Point mutants of a minibinder against a Streptomyces STAS domain-containing protein

The target was a STAS domain-containing protein from Streptomyces.

Target sequence: MEAPRVTVDAETDGVCVVACSGEFDQDTVGLLRDACERETTGAQLLVLDVRGVTFADSSFLNALIRLRHTRPLALAGPLPAQLHRLLNLTGAIALFEVREAGAA

Starting binder sequence: SRIEREAVRTGEEAVRKAKSNPKLTRKERRENLALVHAILLALDLLERGEGEEMTEAEMERAIAEMQKIIAL

Backbone model:
């Protein structure tokens, strides 16, 4: 099990990047919720960098859907395989703008 | 809708099978259960009018993937 981590970069041009790594389930998804509540107030757009997520479940999916309902939100990809499959087969992938990081 | 009800029923069976199948590794079981529970969540949100619609094609694909879990 890879330990969960959420870090928030300083806001730039109205955008906060929130980086997620490790495993997210009902016991750990609160790290994401808490970080967004405390550290992203006033941001015009949240970009969740999910490239480091090694496991996600319905609790994580629910958290993403709730964030999308309350704030402008995009995901920074490429999506990890397990998360991509989760979003794809739930139909949830259509809800999110996925930005590709590191394009040359 | 009829496809939505089929998806829910299939998901409930897939949960039972994934939990009870002794041939799955711990990682496989965990990932399969995560997927099926997420599909069931998406269907529940749709039924309550709180989620985005899954298309018929998306539901058919979800059913097929869950049927693979049942058959493992």
């Amino acid at each position: 099990m890879e330990a969960p981590r959420v870090t928030v970069d300083a806001e730039t041009d109205g955008v906060c990047v929130v980086a997620c790594s490790g495993e997210f389930d009902q016991d750990t998804v609160g790290l994401l919720r808490d970080a967004c509540e405390r550290e992203t107030t006033g941001a015009q757009l949240l970009v969740l960098d999910v490239r480091g997520v090694t496991f996600a479940d319905s609790s994580f999916l629910n958290a993403l859907i709730r964030l999308r309902h309350t704030r402008p939100l995009a995901l920074a990809g490429p999506l990890p395989a397990q998360l991509h499959r989760l979003l794809n087969l739930t139909g949830a992938i259509a809800l999110f703008e996925v930005r590709e990081a590191g394009a040359a | 809708s009829r496809i939505e009800r089929e998806a829910v029923r299939t998901g409930e069976e897939a949960v039972r099978k994934a939990k009870s199948n002794p041939k799955l590794t711990r990682k496989e079981r965990r990932e399969n259960l995560a997927l099926v529970h997420a599909i069931l969540l998406a269907l529940d949100l749709l039924e309550r009018g709180e989620g985005e619609e899954m298309t018929e094609a998306e539901m058919e694909r979800a059913i097929a993937e869950m049927q693979k879990i049942i058959a493992l």

All structures and binding outcomes described here were computed from modelled interfaces, and none was measured.

1. Consider Glu58 to Val in the binder's third helix, which improved predicted binding. The glutamate had only grazed target Gly91, whereas the valine packed against it. In the nearby binder loop, Glu53 settled onto target Gly91 and Leu95, while Glu52 left Leu95. Glycine leaves the backbone exposed, and a compact nonpolar group probably suited that surface better than a carboxylate, although the changed loop contacts may also have helped. This mutant became the parent, the design on which further edits were made and against which they were judged.

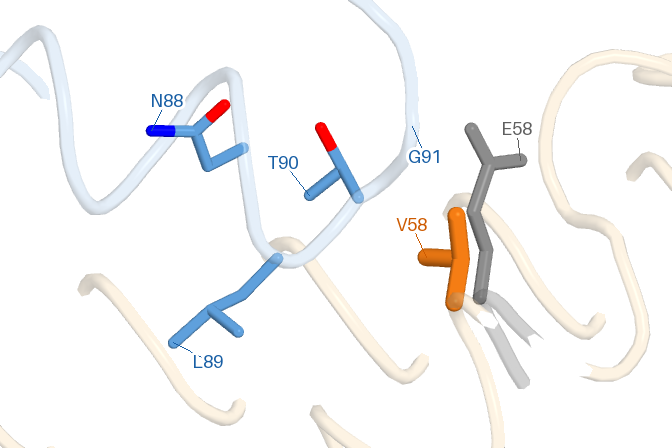
Binder Glu58 to Val beside target Asn88, Leu89, Thr90 and Gly91, with the old side chain in gray, the new one in orange and the target's residues in blue. Throughout, dashed lines are the polar contacts of just the one model drawn; the description keeps to bonds found in a majority of the models.

2. Next to the parent, the Arg30 to Tyr mutant was predicted to bind far worse. From the binder's second helix, Arg30 had formed salt bridges with target Glu23 and Asp25 and had lain against Phe55. The mutant could not be placed on the target with confidence, so its contacts were unknown. Tyrosine can pack against an aromatic ring but offers no positive charge to an acidic patch, which was the likeliest problem. The parent kept Arg30.

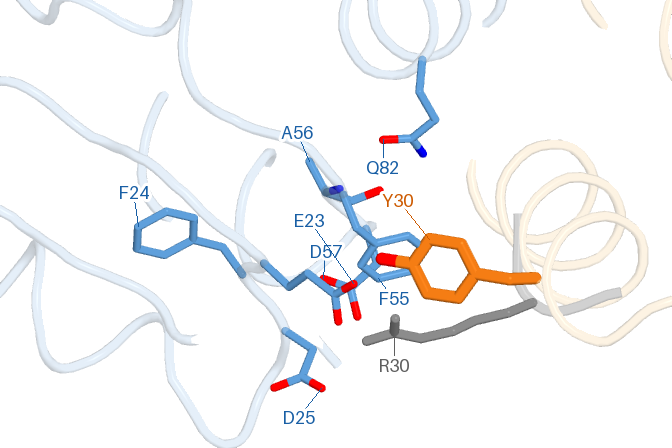
Binder Arg30 to Tyr, overlaid on the parent's pose, with target residues including Glu23, Asp25 and Phe55.

3. After Ala62 to Lys in the third helix, the binder was expected to bind much more loosely. The alanine had just brushed target Leu89. The lysine packed against target Thr90 and hydrogen-bonded to its backbone, and binder Leu41 picked up target Leu61 and Asn62. However, binder Arg30 lost its salt bridge to target Asp25, and binder Ile39 and Glu53 came off target Leu89 and Gly91, respectively. Making room for the long side chain apparently shifted the binder at a cost the new contacts could not repay. Ala62 stayed.

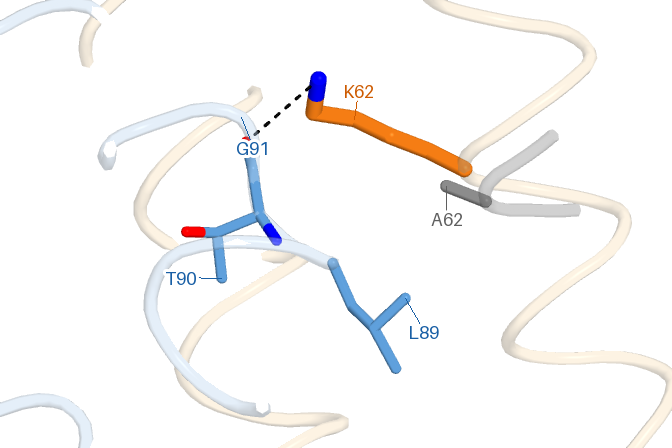
Binder Ala62 to Lys near target Leu89, Thr90 and Gly91, with the parent overlaid on the mutant's pose.

4. For the Ile39 to Thr mutant, predicted affinity fell far below the parent's. Ile39, in the binder's second helix, had rested against target Leu89, and the mutant gave no reliable model of the complex. Threonine keeps the branched shape of isoleucine but is shorter and carries a hydroxyl. The result suggested that branching was not enough, and that the target leucine needed a larger, fully nonpolar partner. The edit was dropped.

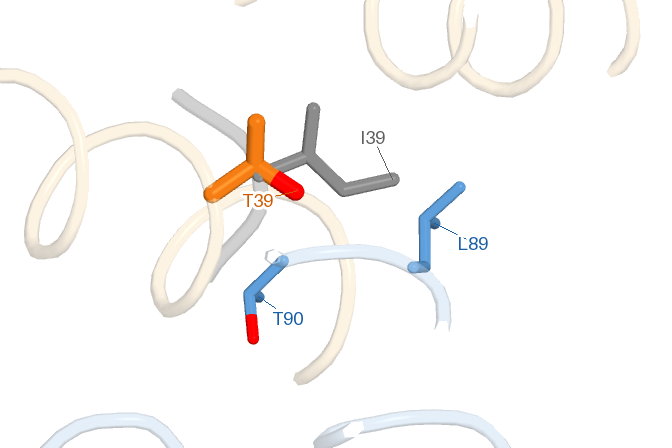
Binder Ile39 to Thr, shown with target Leu89 and Thr90.

5. Modelled binding by the Arg61 to Asp mutant resembled that of the parent. In the parent, this arginine of the binder's third helix made only glancing contact with target Leu89, and the aspartate did the same. Since the edit both shortened the side chain and reversed its charge, the arginine was probably contributing little through either reach or electrostatics. The parent was left unchanged.

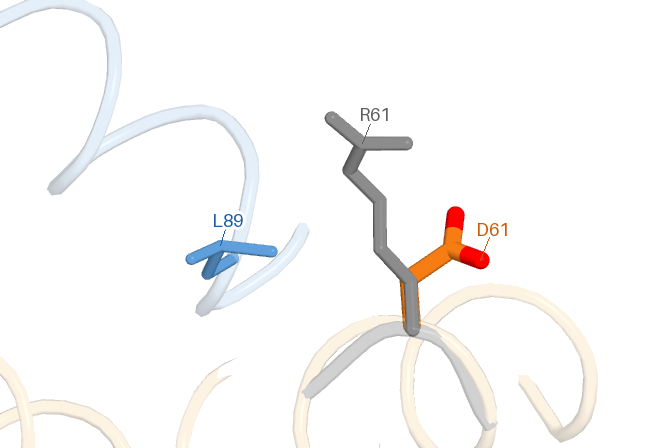
Binder Arg61 to Asp beside target Leu89.

6. Here is what Arg61 to Trp did to the binder: it sharply lowered predicted affinity. No trustworthy pose emerged, and the arginine's marginal contact with target Leu89 could not explain so large a drop. Aspartate had been tolerated here, so the trouble more likely came from adding tryptophan than from removing arginine. A bulky, rigid indole may have crowded the edge of the interface or disturbed the binder's own packing. The edit was not kept.

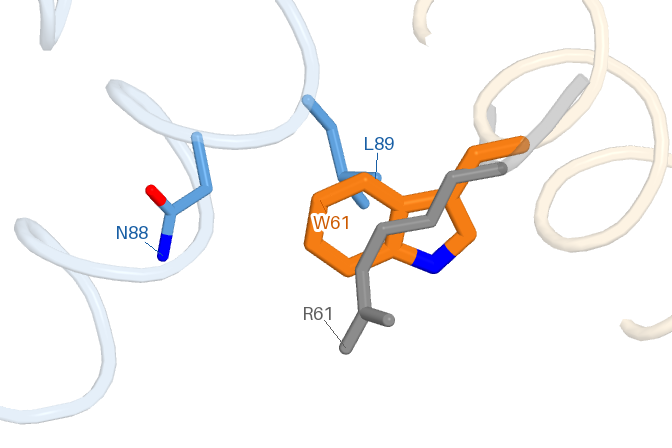
Binder Arg61 to Trp, shown with target Asn88 and Leu89.

7. Consider Val58 to Leu, which left predicted binding about where it was. The valine in the binder's third helix had packed against target Gly91. The longer leucine lay against target Leu89 instead, and binder Met54 lost its contact with target Thr90. This looked like an even trade of nonpolar contacts, suggesting that either aliphatic side chain could serve along this stretch of the target. Val58 was retained.

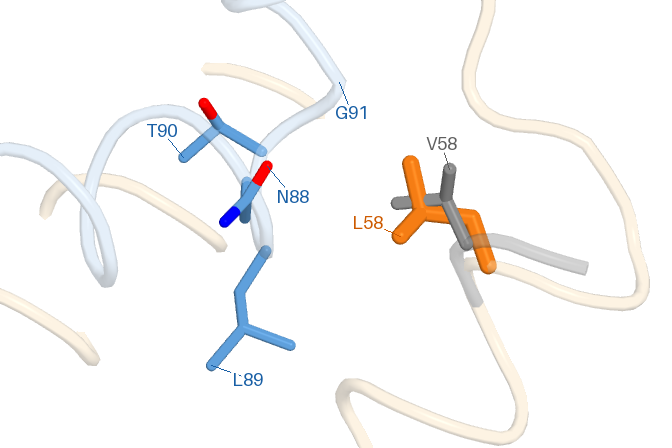
Binder Val58 to Leu near target Asn88, Leu89, Thr90 and Gly91.

8. Compared with the parent, the Met54 to Ser mutant was predicted to bind much worse. Met54 had reached from the binder's loop to target Thr90, whereas serine made no lasting contact. Binder Leu35, Ile39 and Glu53 also lost their packing against target Arg85, Leu89 and Gly91, respectively. New contacts from binder Leu41 and Leu45 to target Asn62 and Ile65 did not compensate. The long nonpolar methionine seemed to help seat both the loop and the second helix, and it remained in the parent.

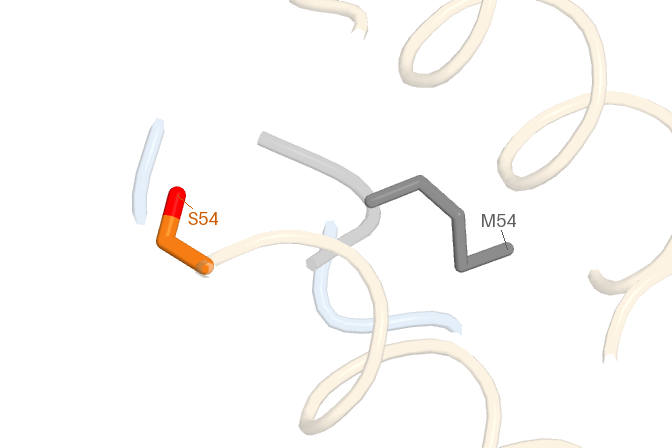
Binder Met54 to Ser, with the parent overlaid on the mutant's pose and no target residue near enough to be drawn.

9. After Glu53 to Phe, the binder was predicted to bind more tightly. The loop glutamate had lain against target Gly91 and Leu95. Phenylalanine kept those contacts and extended them to target Ile65, Thr90 and Ala92, while binder Leu41 gained packing against target Leu61 and Asn62. The patch under the ring was largely nonpolar, so an aromatic side chain could plausibly cover it without the cost of stripping water from a charge. This mutant, carrying both Phe53 and Val58, became the parent.

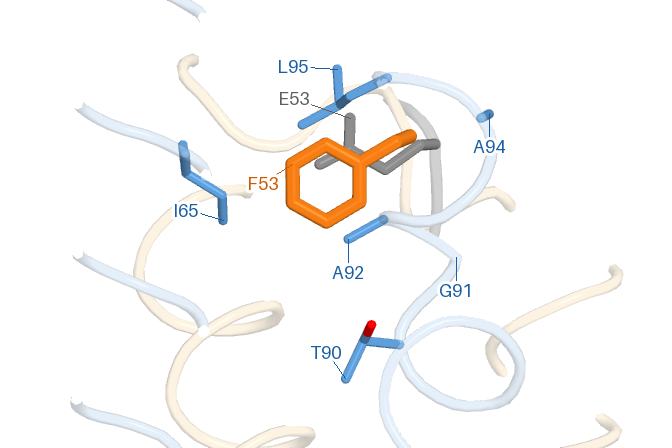
Binder Glu53 to Phe, shown with target Ile65, Thr90, Gly91, Ala92, Ala94 and Leu95.

10. For the Glu65 to Arg mutant, computed affinity stayed level with the parent's. Glu65, in the binder's third helix, had formed a salt bridge with target Arg85 and packed against Leu89. Arginine gave up the bridge but preserved the packing. The ion pair was therefore probably worth little, as is common where water can compete for both charges, and either side chain could offer its methylene groups to the leucine. The parent kept Glu65.

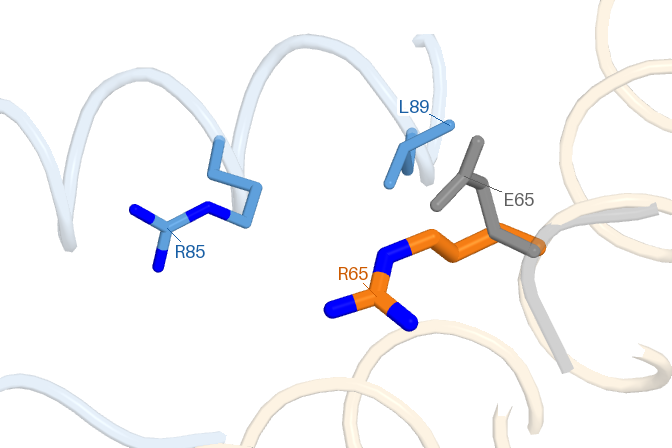
Binder Glu65 to Arg beside target Arg85 and Leu89.

11. Predicted binding by the Leu35 to Ile mutant was much like the parent's. From the binder's second helix, leucine had touched target Arg85 and Leu89, while isoleucine touched Arg85 and Leu86. The two side chains have the same size and differ only in where they branch. Exchanging one target leucine for another presumably buried a similar amount of nonpolar surface. The edit was not carried forward.

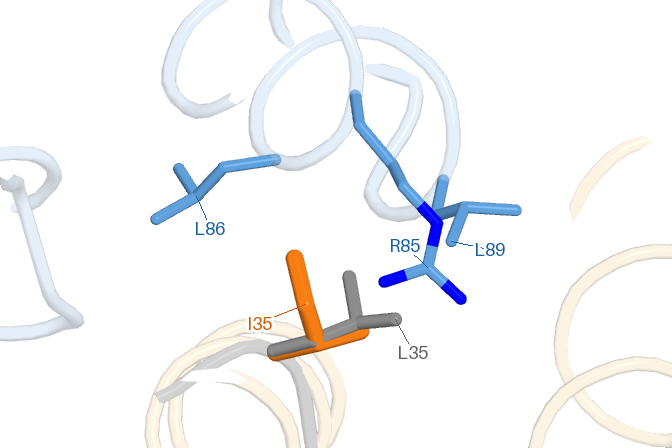
Binder Leu35 to Ile near target Arg85, Leu86 and Leu89.

12. What Ala38 to Glu did was to lower predicted affinity steeply. Ala38 sat in the binder's second helix, with its methyl group against target Ser58 and Leu86. The mutant's position on the target was too uncertain for contacts to be read. When alanine touches the opposing surface, the backbones are usually close together, so glutamate probably found too little room and too little water for its charge. Ala38 stayed.

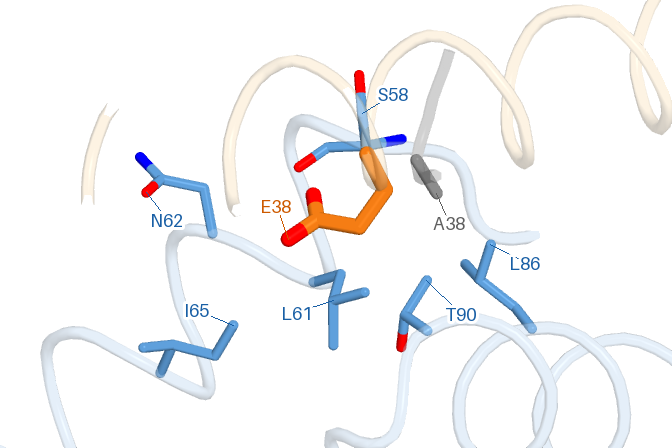
Binder Ala38 to Glu, shown with target Ser58, Leu61, Asn62, Ile65, Leu86 and Thr90.

13. Consider Ile39 to Lys, which greatly weakened predicted binding. Lysine still packed against target Leu89, as isoleucine had, and binder Leu35 even gained a contact with target Leu86, so the contacts alone did not explain the result. One possibility was the cost of bringing a charged amine up to a nonpolar surface. Together with the threonine mutant, this pointed to a need for a hydrophobic side chain at this second-helix position. Ile39 was retained.

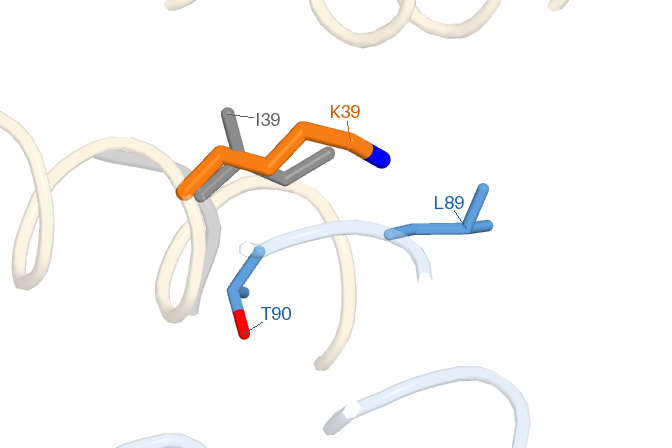
Binder Ile39 to Lys beside target Leu89 and Thr90.

14. Next to the parent, the Glu47 to Arg mutant was predicted to bind about equally well. Although this position belonged to the binder's second helix, which supplied much of the interface, neither side chain made a persistent contact with the target. The reversed charge was presumably too far from any partner to matter. The parent was unchanged.

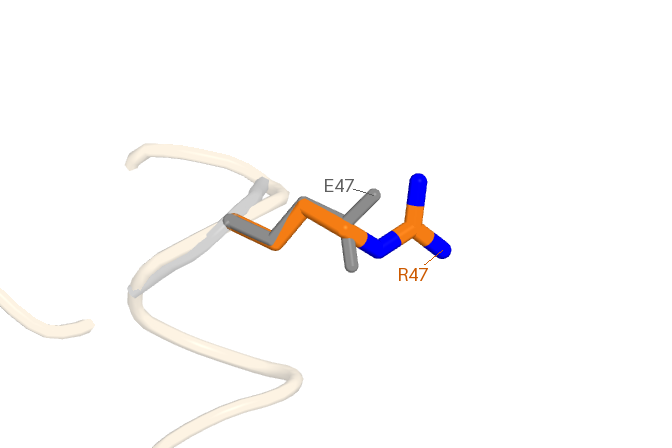
Binder Glu47 to Arg, with no target residue close enough to be drawn.

15. After His37 to Arg, the binder was expected to bind much as before. The histidine in its second helix only skimmed target Ser58, and arginine, for all its extra length and charge, did no more. Unlike its neighbour Ala38, this binder position seemed to lie on the rim of the interface, where a long side chain could extend into solvent. His37 stayed.

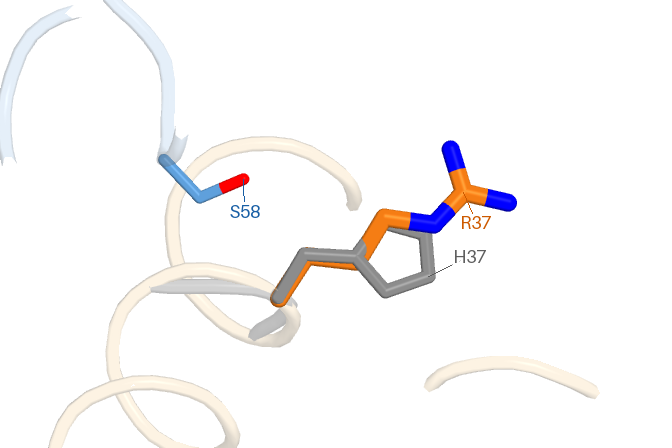
Binder His37 to Arg near target Ser58.

16. For the Ala42 to Lys mutant, predicted affinity fell relative to the parent. Both side chains packed against target Thr90 from the binder's second helix. With lysine, binder Asn32 gained a hydrogen bond to target Arg85, and binder Leu35 reached target Leu86. Meanwhile, binder Ala38 came off target Leu86, and binder Leu41 left target Ser58 and Leu61. The larger residue may have levered the middle of the helix away from the target. The edit was dropped.

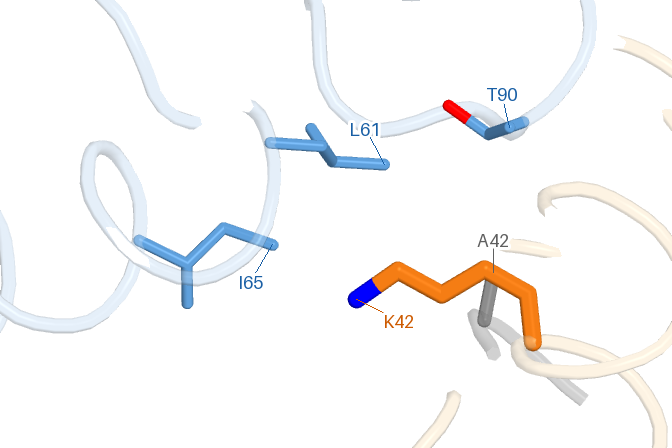
Binder Ala42 to Lys, shown with target Leu61, Ile65 and Thr90.

17. Computed binding by the Ala38 to Ser mutant roughly matched that of the parent. Serine stayed against target Ser58 and added a hydrogen bond to its backbone, but lacked alanine's contact with target Leu86. Binder Leu35 picked up that leucine, and binder Glu50 formed a salt bridge with target Arg66. Set beside the glutamate mutant, this suggested that the site accepted polarity in a small, uncharged side chain. The hydrogen bond may only have repaid the cost of burying the hydroxyl. The parent kept Ala38.

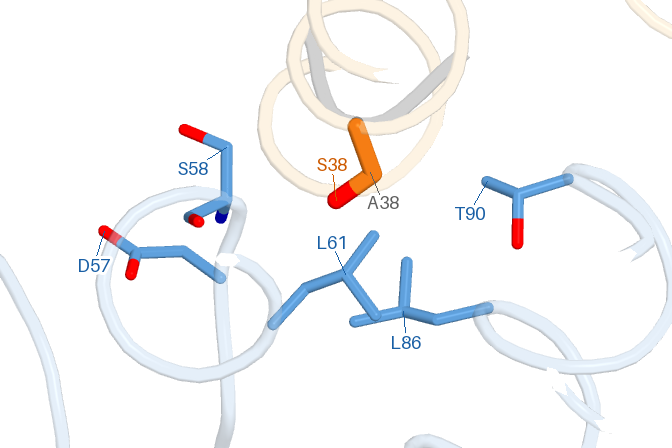
Binder Ala38 to Ser near target Asp57, Ser58, Leu61, Leu86 and Thr90.

18. Here is what His37 to Asn did to the binder: it kept predicted affinity essentially unchanged. Like histidine and arginine before it, asparagine made only slight contact with target Ser58. Polar side chains of quite different size and charge had thus behaved alike, which supported a peripheral role for this second-helix position. The edit was not carried forward.

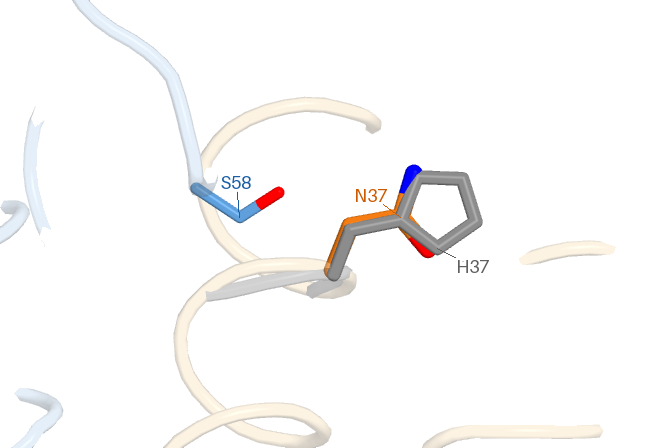
Binder His37 to Asn beside target Ser58.

19. Consider Leu45 to Ile, which made no clear difference to predicted binding. Either side chain, late in the binder's second helix, only brushed target Ile65. Binder Phe53 lost its own packing against that isoleucine in the mutant, which suggested that the ring's other contacts were enough to sustain its contribution. Leu45 was retained.

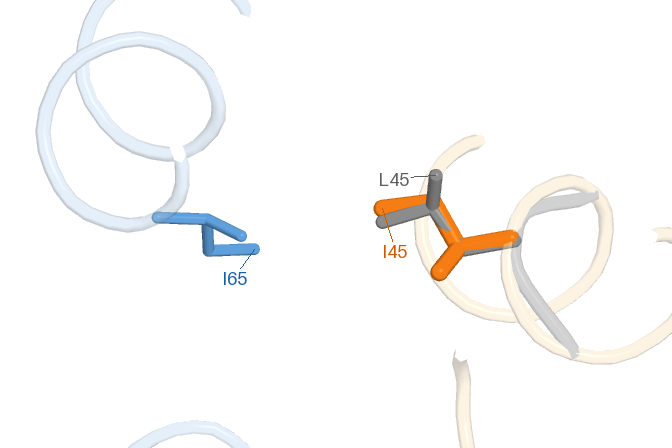
Binder Leu45 to Ile near target Ile65.

The best design overall was mutant 9, which combined Glu58 to Val with Glu53 to Phe. Its interface was modelled with confidence, and it was predicted to bind far better than the starting binder.

Final binder sequence: SRIEREAVRTGEEAVRKAKSNPKLTRKERRENLALVHAILLALDLLERGEGEFMTEAVMERAIAEMQKIIAL

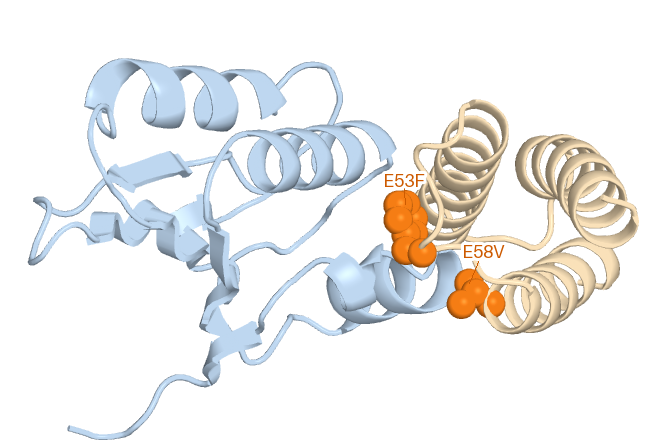
The whole final complex, with the target in pale blue, the binder in pale orange and the side chains that differ from the start, Phe53 and Val58, as orange spheres.

Taken together, the predictions favored nonpolar cover for the target surface running from Leu86 through Leu89, Thr90 and Gly91 to Leu95. On the binder, that meant a hydrophobic Ile39, an aromatic ring at 53, a long nonpolar Met54, valine or leucine at 58, and leucine or isoleucine at 35. Binder Leu41 added packing against target Ser58, Leu61 and Asn62, and binder Glu31 and Ala34 lay against target Phe55, although none of these binder positions was varied. The charged binder residue that appeared most worth keeping was Arg30, facing the target's acidic patch around Glu23.

The predictions also favored small binder residues where the two proteins came close: alanine or serine at 38, and alanine over lysine at 42 and 62. They disfavored long charged side chains at those sites, polar replacements at 39 and 54, tyrosine at 30 and tryptophan at 61. Binder positions 37, 45, 47 and 65 tolerated the edits tried without benefiting from them. No mutant that added a hydrogen bond or salt bridge improved predicted binding, and both gains came from replacing a glutamate near target Gly91 with a nonpolar side chain.